User: The target is a DUF2442 domain-containing protein from bacteria, and the binder is a nanobody.
Target sequence: MYWDVVEARVLGTLEFAVTFADGLSGKVKILPTHLYGVFEKLRDPDFFKELRVTDGFVSWPGDIDIAPDAMYREIKSKGTWVLE
Starting nanobody, the first template: QVQLVESGGGLVQVGGSLRLSCVVSGSVPSLNIMGWYRQAPGKRREMVADINTHGIRAYAGSVKGRFTISRDNAKKTSYLQMNNVKPEDTGVYYCRLLADRDYWGQGTQVTVSS

Co-folded model of the target and the binder:
């Protein structure tokens, strides 16, 4: 799919860059207010840096991922996606 | 008040597919986690999948690659697509909403037959 992620890298605290299959790129910033319950471990910088691309998804160890379609839409519209 | 209503449970053959839905009624904070949990006879209730308001997802290892959680925020609905089901997927599936407090549905039975 054109919204498949092909590359991702950590930029800093709760922030990463992504490149999609069609060449679109942008940044994602996650505010800590979303990271509770099962997602709380994403707040740990050592865990967050383990970010990788799996089958077109941004993912972390422990079977955590982000579906790329919403991320693609926000980045195409605004250049960045802030998960507030 | 807040109610969670599951639907889509039933009998499914090994290797088959089933889709569960959970509709939330009532007023809840927009920042929340919707999820699916299951309990097999004689076992503890276990997490199957969680999804937050912005679509970050977590899965139990035993279902990753076979089950997909999604949500429609406008309809206040979560979905669990169960593919390639196995006998060990048999159990009561509960919808969960973690928001200002922890809300649970009453559960829907899923039975995988050979």
């Amino acid at each position: 799919m054109y919204w498949d992620v092909v590359e991702a890298r950590v930029l800093g605290t709760l922030e990463f860059a992504v490149t999609f299959a069609d060449g679109l790129s942008g940044k994602v910033k996650i505010l800590p207010t979303h990271l509770y319950g099962v997602f709380e471990k994403l707040r740990d910088p050592d865990f967050f840096k383990e970010l990788r691309v799996t089958d077109g998804f941004v993912s972390w160890p422990g079977d955590i991922d982000i579906a790329p379609d919403a991320m693609y839409r926000e980045i195409k519209s605004k250049g960045t996606w802030v998960l507030e | 008040q807040v109610q969670l209503v599951e639907s889509g449970g039933g009998l499914v053959q090994v290797g088959g597919s089933l889709r569960l839905s959970c509709v939330v009624s009532g007023s809840v904070p927009s920042l929340n986690i919707m999820g699916w949990y299951r309990q097999a006879p004689g076992k503890r209730r276990e997490m199957v999948a969680d999804i937050n308001t912005h679509g970050i997802r977590a899965y139990a290892g035993s279902v990753k690659g076979r089950f997909t959680i999604s949500r429609d925020n406008a309809k206040k609905t979560s979905y669990l697509q169960m593919n390639n089901v196995k006998p060990e997927d048999t159990g009561v599936y509960y919808c969960r909403l973690l928001a200002d407090r922890d809300y649970w549905g009453q559960g829907t039975q899923v039975t995988v037959s050979s």
Where does the nanobody sit, and how firm is the evidence?

Model: Its modelled site on the target mixes greasy residues (I30, F39, L42, W60, I66, W81, L83) with polar or charged ones (H34, D63, D65), and the Y36 to V38 stretch runs alongside. The nanobody reaches it mostly through its second loop, CDR2, helped by CDR1 and CDR3. Residues are numbered sequentially along each chain. Every structure and every verdict on binding here is computed, not measured.

User: Start in CDR1. Does N to I at position 32, together with I to G at position 33, leave the predicted affinity intact?

Model: In the template, the binder's N32 only grazes the target's Y36, while I33 lies against Y36 and F39. No, predicted affinity drops sharply, and the template stays. The model offers no trustworthy pose, so there are no new contacts to read. Glycine has no side chain to replace isoleucine's greasy contact, which may be part of the problem, but the two swaps aren't separated.

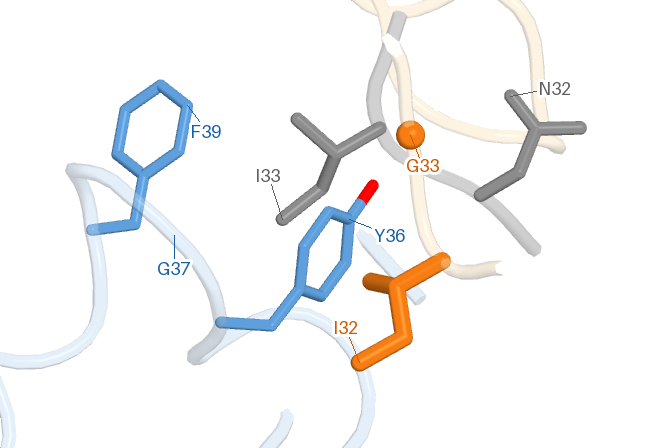
N32I and I33G near the target's Y36, G37 and F39, with the old side chains in gray, the new ones in orange and the target's residues in blue. Only one of the repeated predictions is pictured each time, with dashes for its possible hydrogen bonds; the text counts only contacts that most of the models share.

User: In CDR2, is A to F at position 58 an upgrade over the template for predicted binding?

Model: The binder's A58 is a small residue resting on the target's V38 and F39. No, it's a large predicted downgrade, and the template is unchanged. Again the model settles on no reliable pose. This swap is alone, so the loss belongs to it; phenylalanine is far bulkier than alanine, and the likely reason is that it doesn't fit here.

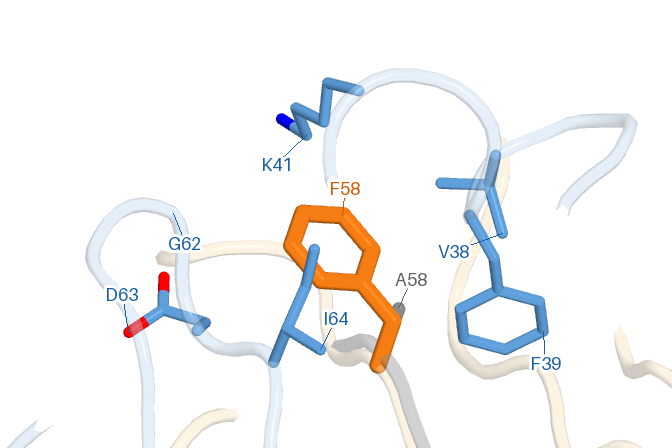
A58F laid onto the earlier design's pose, beside the target's V38, F39, K41, G62, D63 and I64.

User: Is H to Y at position 54, in CDR2, paired with L to E at position 98, in CDR3, likely to strengthen binding?

Model: The binder's H54 hydrogen-bonds to the target's H34 and lies against H34, W81 and L83. L98 rests on Y36. No, the prediction is roughly neutral, so the template stays. Y54 keeps all three packing partners but loses the hydrogen bond, while E98 stays against Y36 and adds a backbone hydrogen bond to it. The loss and the gain may offset each other.

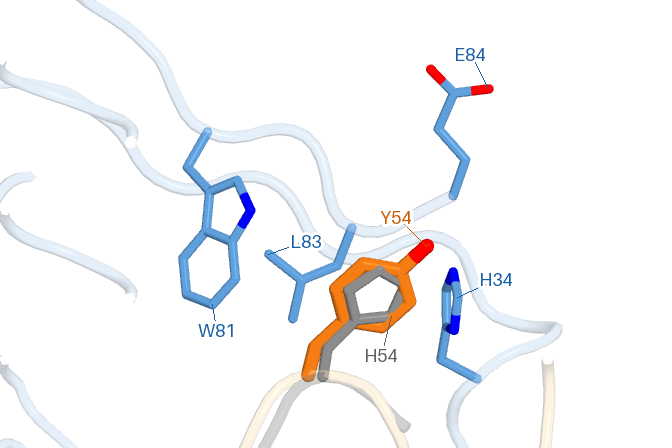
H54Y beside the target's H34, W81, L83 and E84.

User: Does H to Y at position 54 on its own leave predicted affinity intact?

Model: The old residue is the same H54, bonded to the target's H34 and packed against H34, W81 and L83. Yes, predicted affinity is about intact, and the template isn't replaced. Y54 again keeps the packing without the hydrogen bond. Both side chains are aromatic, which probably explains why the exchange costs so little.

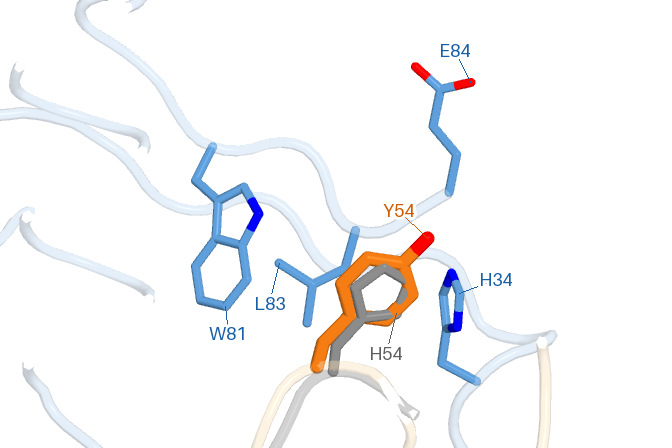
H54Y as a single swap, beside the target's H34, W81, L83 and E84.

User: Is R to F at position 57, with L to I at position 98, an upgrade for predicted binding?

Model: The binder's R57, in CDR2, forms a salt bridge with the target's D65, pairs with it backbone to backbone, and packs against D65 and A67. L98 rests on Y36. No, it's a large predicted downgrade, and the template holds. No dependable pose emerges. Phenylalanine carries no charge to answer D65, a plausible cause, though L98I came along and can't be cleared.

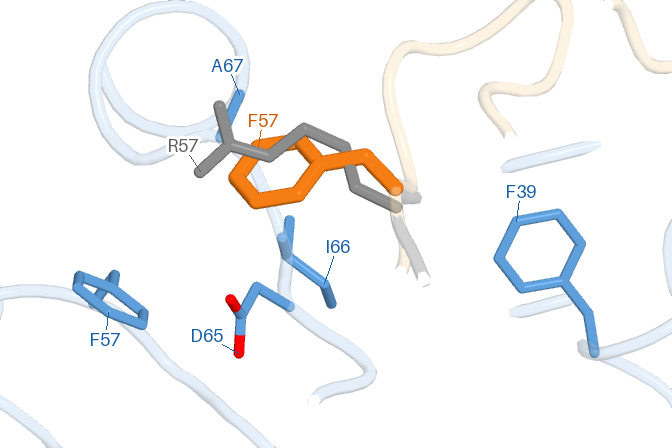
R57F near the target's F39, F57, D65, I66 and A67.

User: Is L to F at position 31, in CDR1, with D to V at position 50, in CDR2, likely to strengthen binding?

Model: The binder's L31 sits on the target's H34, and D50 sits against V38. No, the pair probably weakens it, by a wide margin in the prediction, and the template stays. There is no credible pose to inspect. The old contacts don't explain the result: a greasy valine facing V38 looks reasonable on paper, and neither swap is tested alone.

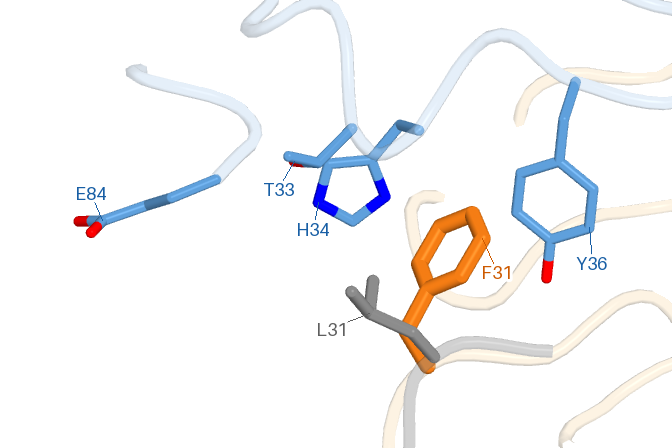
L31F laid onto the earlier design's pose, beside the target's T33, H34, Y36 and E84.

User: Does I to L at position 56, in CDR2, leave predicted affinity intact?

Model: The binder's I56 is buried among greasy target residues: F39, L42, I66 and L83. No, predicted affinity actually increases, and this variant becomes the template. L56 keeps F39, L42 and I66, gives up L83 and gains W60. Leucine is as greasy as isoleucine but branches differently, so a better match to the pocket's shape is a fair inference.

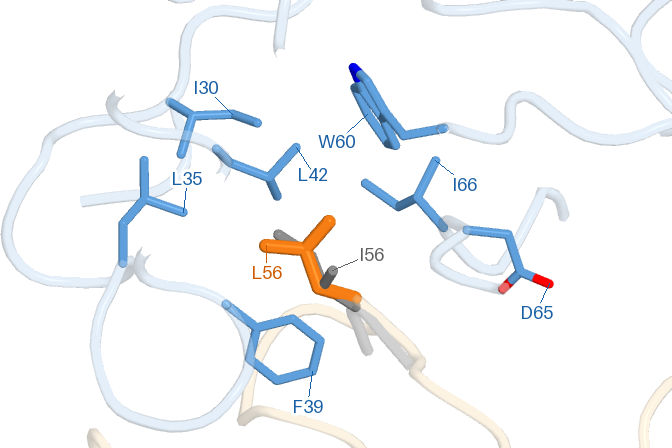
I56L among the target's I30, L35, F39, L42, W60, D65 and I66.

User: On that template, is T to I at position 53 with H to Y at position 54 an upgrade?

Model: The binder's T53 has no steady contact with the target. H54 hydrogen-bonds to H34 and to the backbone of E84, and packs against H34, W81 and L83. Yes, it's a predicted upgrade, and the variant is carried forward. I53 now brushes H34; Y54 keeps the packing but loses both hydrogen bonds. Since H54Y alone was neutral on the starting design, the greasier I53 may be helping, though the template has changed since then.

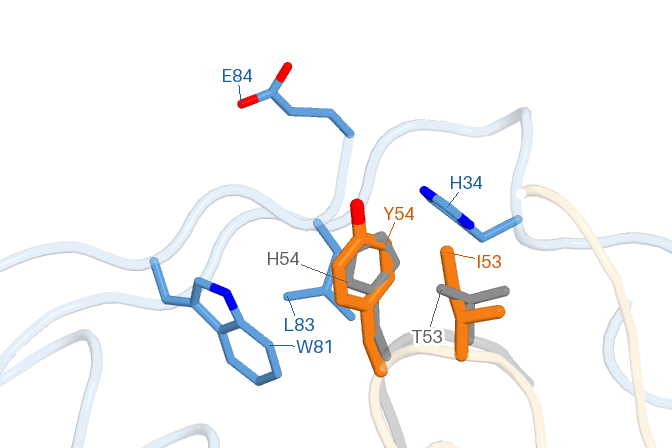
T53I and H54Y beside the target's H34, W81, L83 and E84.

User: Is G to F at position 55, in CDR2, with L to E at position 98 likely to strengthen binding?

Model: The binder's G55 pairs backbone to backbone with the target's A67, and L98 rests on Y36. Yes, likely, according to the prediction, and this variant is the new template. F55 keeps the pairing and adds packing on A70, while E98 only skims Y36 and G37. The added greasy surface of F55 is the more visible gain, but the swaps came together, so the credit stays open.

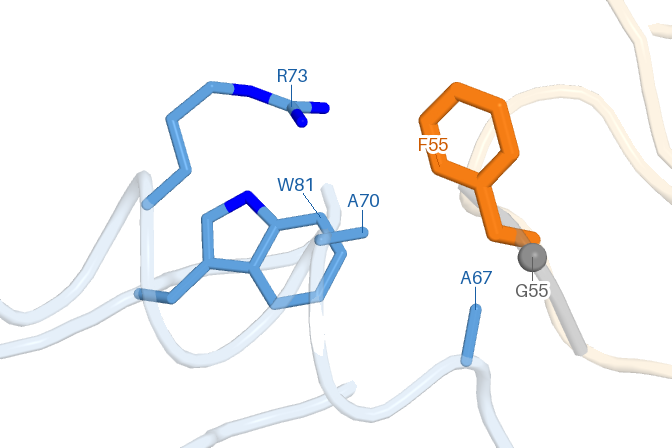
G55F beside the target's A67, A70, R73 and W81.

User: Back in CDR1, does L to T at position 31 with I to P at position 33 leave predicted affinity intact?

Model: The binder's L31 packs against the target's H34 and makes a backbone hydrogen bond to Y36; I33 lies on Y36 and F39. No, predicted affinity drops, and the template stays. T31 has no steady contact, P33 keeps Y36 but loses F39, and neighbouring N32 loses its own backbone hydrogen bond to Y36. Less contact across CDR1 fits the weaker prediction, without showing which swap matters more.

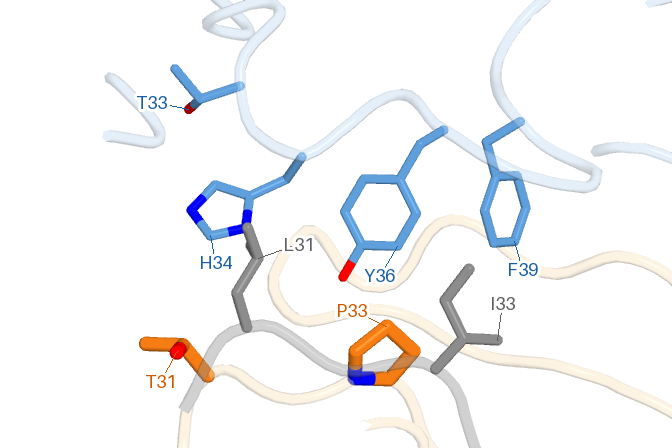
L31T and I33P beside the target's T33, H34, Y36 and F39.

User: Is L to T at position 56 with A to R at position 58 an upgrade over the template?

Model: The binder's L56 fills the greasy pocket formed by the target's F39, L42, W60 and I66, and A58 rests on V38 and F39. No, it's a large predicted downgrade, so the template stands. The model finds no convincing pose. A smaller, more polar threonine in the pocket and a bulky, charged arginine at 58 are both plausible culprits, and this variant can't divide the blame.

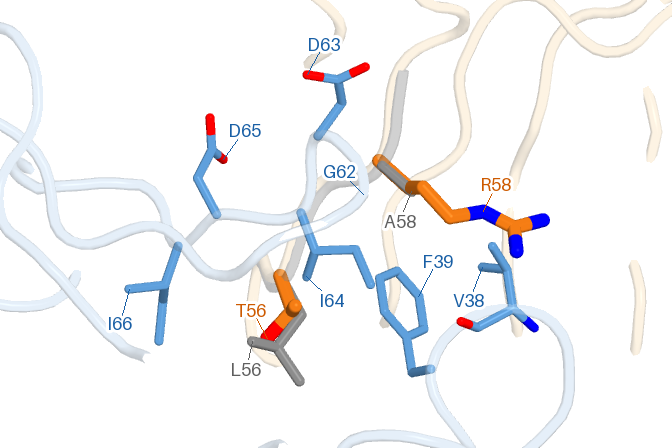
L56T and A58R laid onto the earlier design's pose, near the target's V38, F39, G62, D63, I64, D65 and I66.

User: Is L to H at position 31 with I to T at position 53 likely to strengthen binding?

Model: The binder's L31 packs on the target's H34 and bonds to Y36 through its backbone; I53 just brushes H34. No, probably neutral, and the template is kept. H31 holds on to both of L31's contacts, while T53 loses the light touch. With the main contacts preserved, a level prediction makes sense.

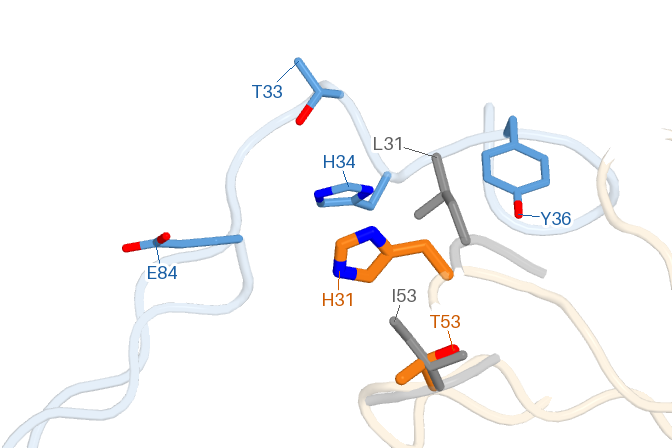
L31H and I53T beside the target's T33, H34, Y36 and E84.

User: Does R to H at position 57, alone, leave predicted affinity intact?

Model: The binder's R57 has its salt bridge and backbone pairing with the target's D65, plus packing on D65 and A67. No, predicted affinity drops sharply, and the template stays. H57 keeps the backbone pairing, hydrogen-bonds to D65 and still touches A67, but the salt bridge is gone. Histidine is shorter and usually uncharged, so the lost charge pairing is the likeliest reason.

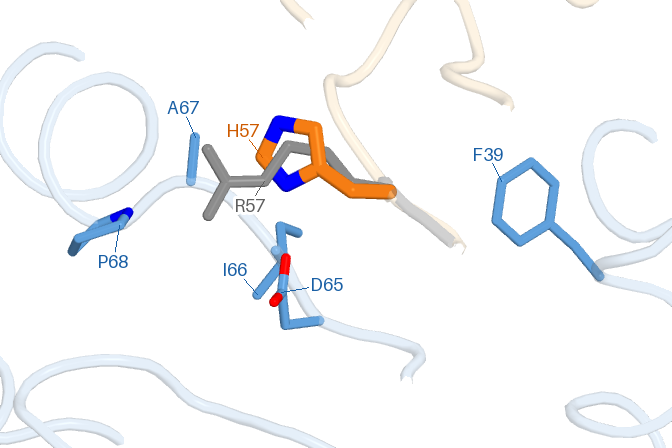
R57H beside the target's F39, D65, I66, A67 and P68.

User: Is N to E at position 32 with A to F at position 58 an upgrade?

Model: The binder's N32 makes a backbone hydrogen bond to the target's Y36, and A58 rests on V38 and F39. No, it's a predicted downgrade, and the template remains. E32 trades the Y36 bond for one to H34. F58 touches V38, F39 and D63, but around it the binder's L31 loses H34, D50 loses V38, and Y54 leaves W81 for new contacts with I30 and the backbones of the target's L31 and L83. Phenylalanine's bulk may again be the trouble, though N32E shares the variant.

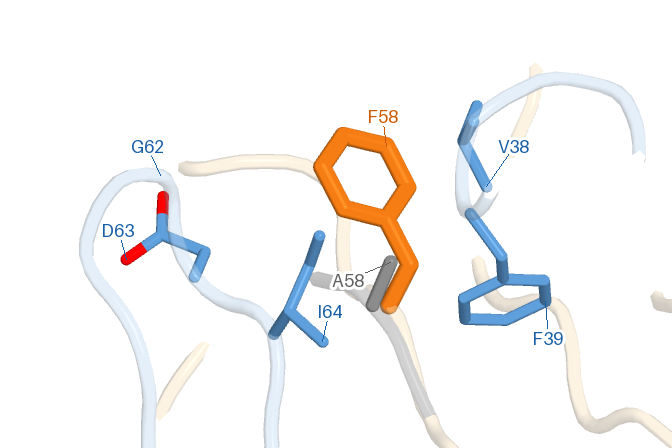
A58F beside the target's V38, F39, G62, D63 and I64.

User: Is L to N at position 31 with Y to V at position 54 likely to strengthen binding?

Model: The binder's L31 packs on the target's H34 and has a backbone hydrogen bond to Y36; Y54 lies against H34, W81, L83 and E84. Yes, likely, by the prediction, and this variant becomes the template. N31 keeps the Y36 bond, and its side chain adds hydrogen bonds to H34 and to the backbone of T33. V54 keeps only H34 and L83, while E98 gains a backbone hydrogen bond to Y36. The polar side chain of N31 probably suits these polar partners, but the swaps aren't separated.

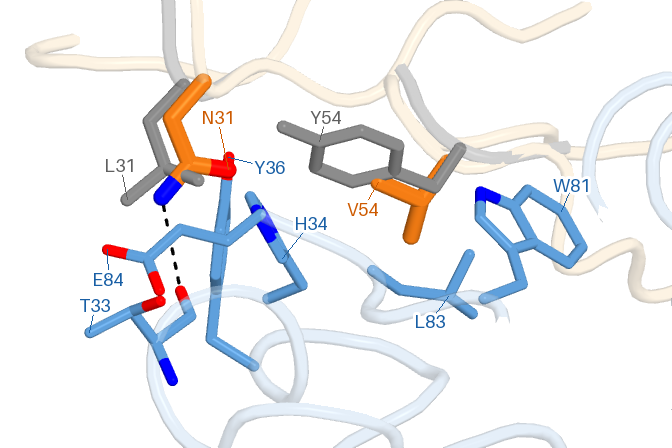
L31N and Y54V beside the target's T33, H34, Y36, W81, L83 and E84.

User: Does I to M at position 33 with V to L at position 54 leave predicted affinity intact?

Model: The binder's I33 lies on the target's Y36 and F39, and V54 on H34 and L83. No, predicted affinity drops, and the template stays. Both new residues keep those partners. M33 gains a backbone hydrogen bond to Y36 just as N31 loses its own, so the contacts don't really explain the decline.

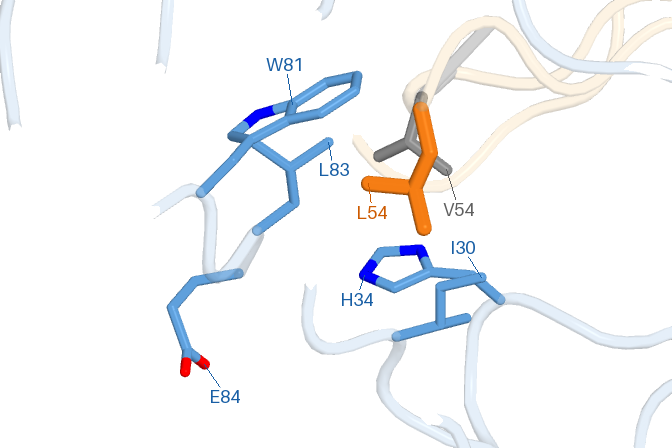
V54L beside the target's I30, H34, W81, L83 and E84.

User: Is N to D at position 31 with R to M at position 57 an upgrade?

Model: The binder's N31 hydrogen-bonds to the target's H34, to the backbone of T33 and, through its own backbone, to Y36. R57 has its salt bridge, backbone pairing and packing at D65, and also touches A67. No, it's a predicted downgrade, and the template is kept. D31 bonds to H34 and Y36 but loses T33; M57 keeps the pairing and packs on D65, I66 and A67 without the salt bridge; E98 loses its backbone bond to Y36. Methionine's missing charge is a likely factor, though N31D may contribute.

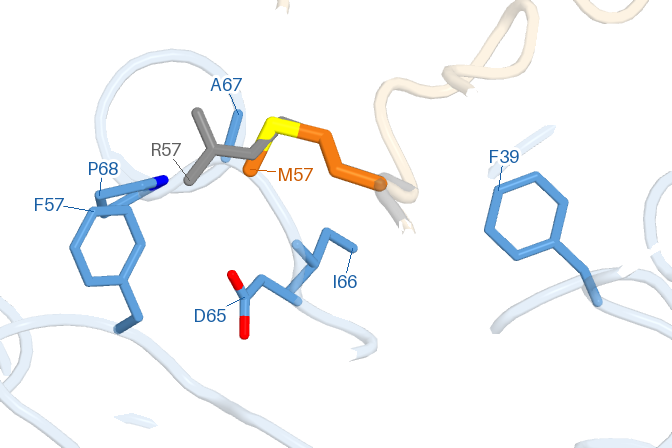
R57M near the target's F39, F57, D65, I66, A67 and P68.

User: Which design stands as the overall best?

Model: The variant that brought in N31 and V54. Against the starting nanobody it carries L31N, T53I, H54V, G55F, I56L and L98E, and it is predicted to bind far better, with a confident modelled interface.
Best design: QVQLVESGGGLVQVGGSLRLSCVVSGSVPSNNIMGWYRQAPGKRREMVADINIVFLRAYAGSVKGRFTISRDNAKKTSYLQMNNVKPEDTGVYYCRLEADRDYWGQGTQVTVSS

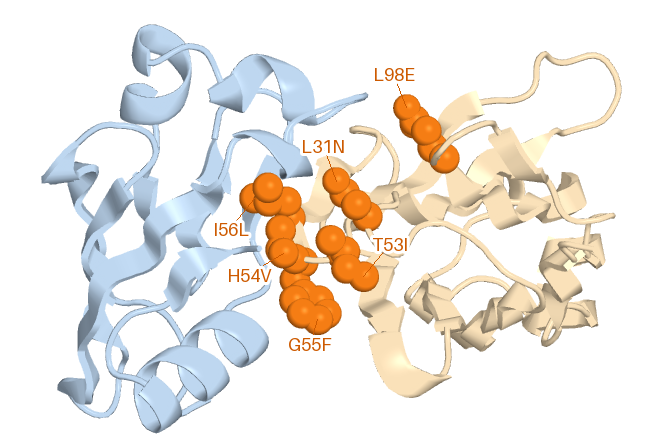
The whole final complex, with the target in pale blue, the binder in pale orange and the side chains that differ from the start as orange spheres.

User: So what does this target want from a binder?

Model: The predictions favor a CDR2 that does most of the work. At 57 they favor arginine, whose positive charge meets the target's D65: histidine alone is much worse, and the variants with phenylalanine or methionine also lose. At 56 they favor a greasy side chain, leucine over isoleucine, for the pocket of F39, L42, W60 and I66; the variant with threonine fails. At 58 they favor small alanine, since phenylalanine alone does badly and the variant with arginine does too.

Other lessons are softer because swaps came in pairs. Isoleucine at 33 looks worth keeping against Y36 and F39, as every variant replacing it scores worse. At 31, asparagine appears in a gain and histidine in a neutral pair, while phenylalanine, threonine and aspartate appear only in losses. Position 54 seems tolerant: histidine and tyrosine are interchangeable at the start, and valine sits in the best design. Phenylalanine at 55 and glutamate at 98 are compatible with gains, without proof that either causes one. What to avoid, as far as the predictions go, is losing the charge at 57, putting bulk at 58 or putting a polar residue in the pocket at 56.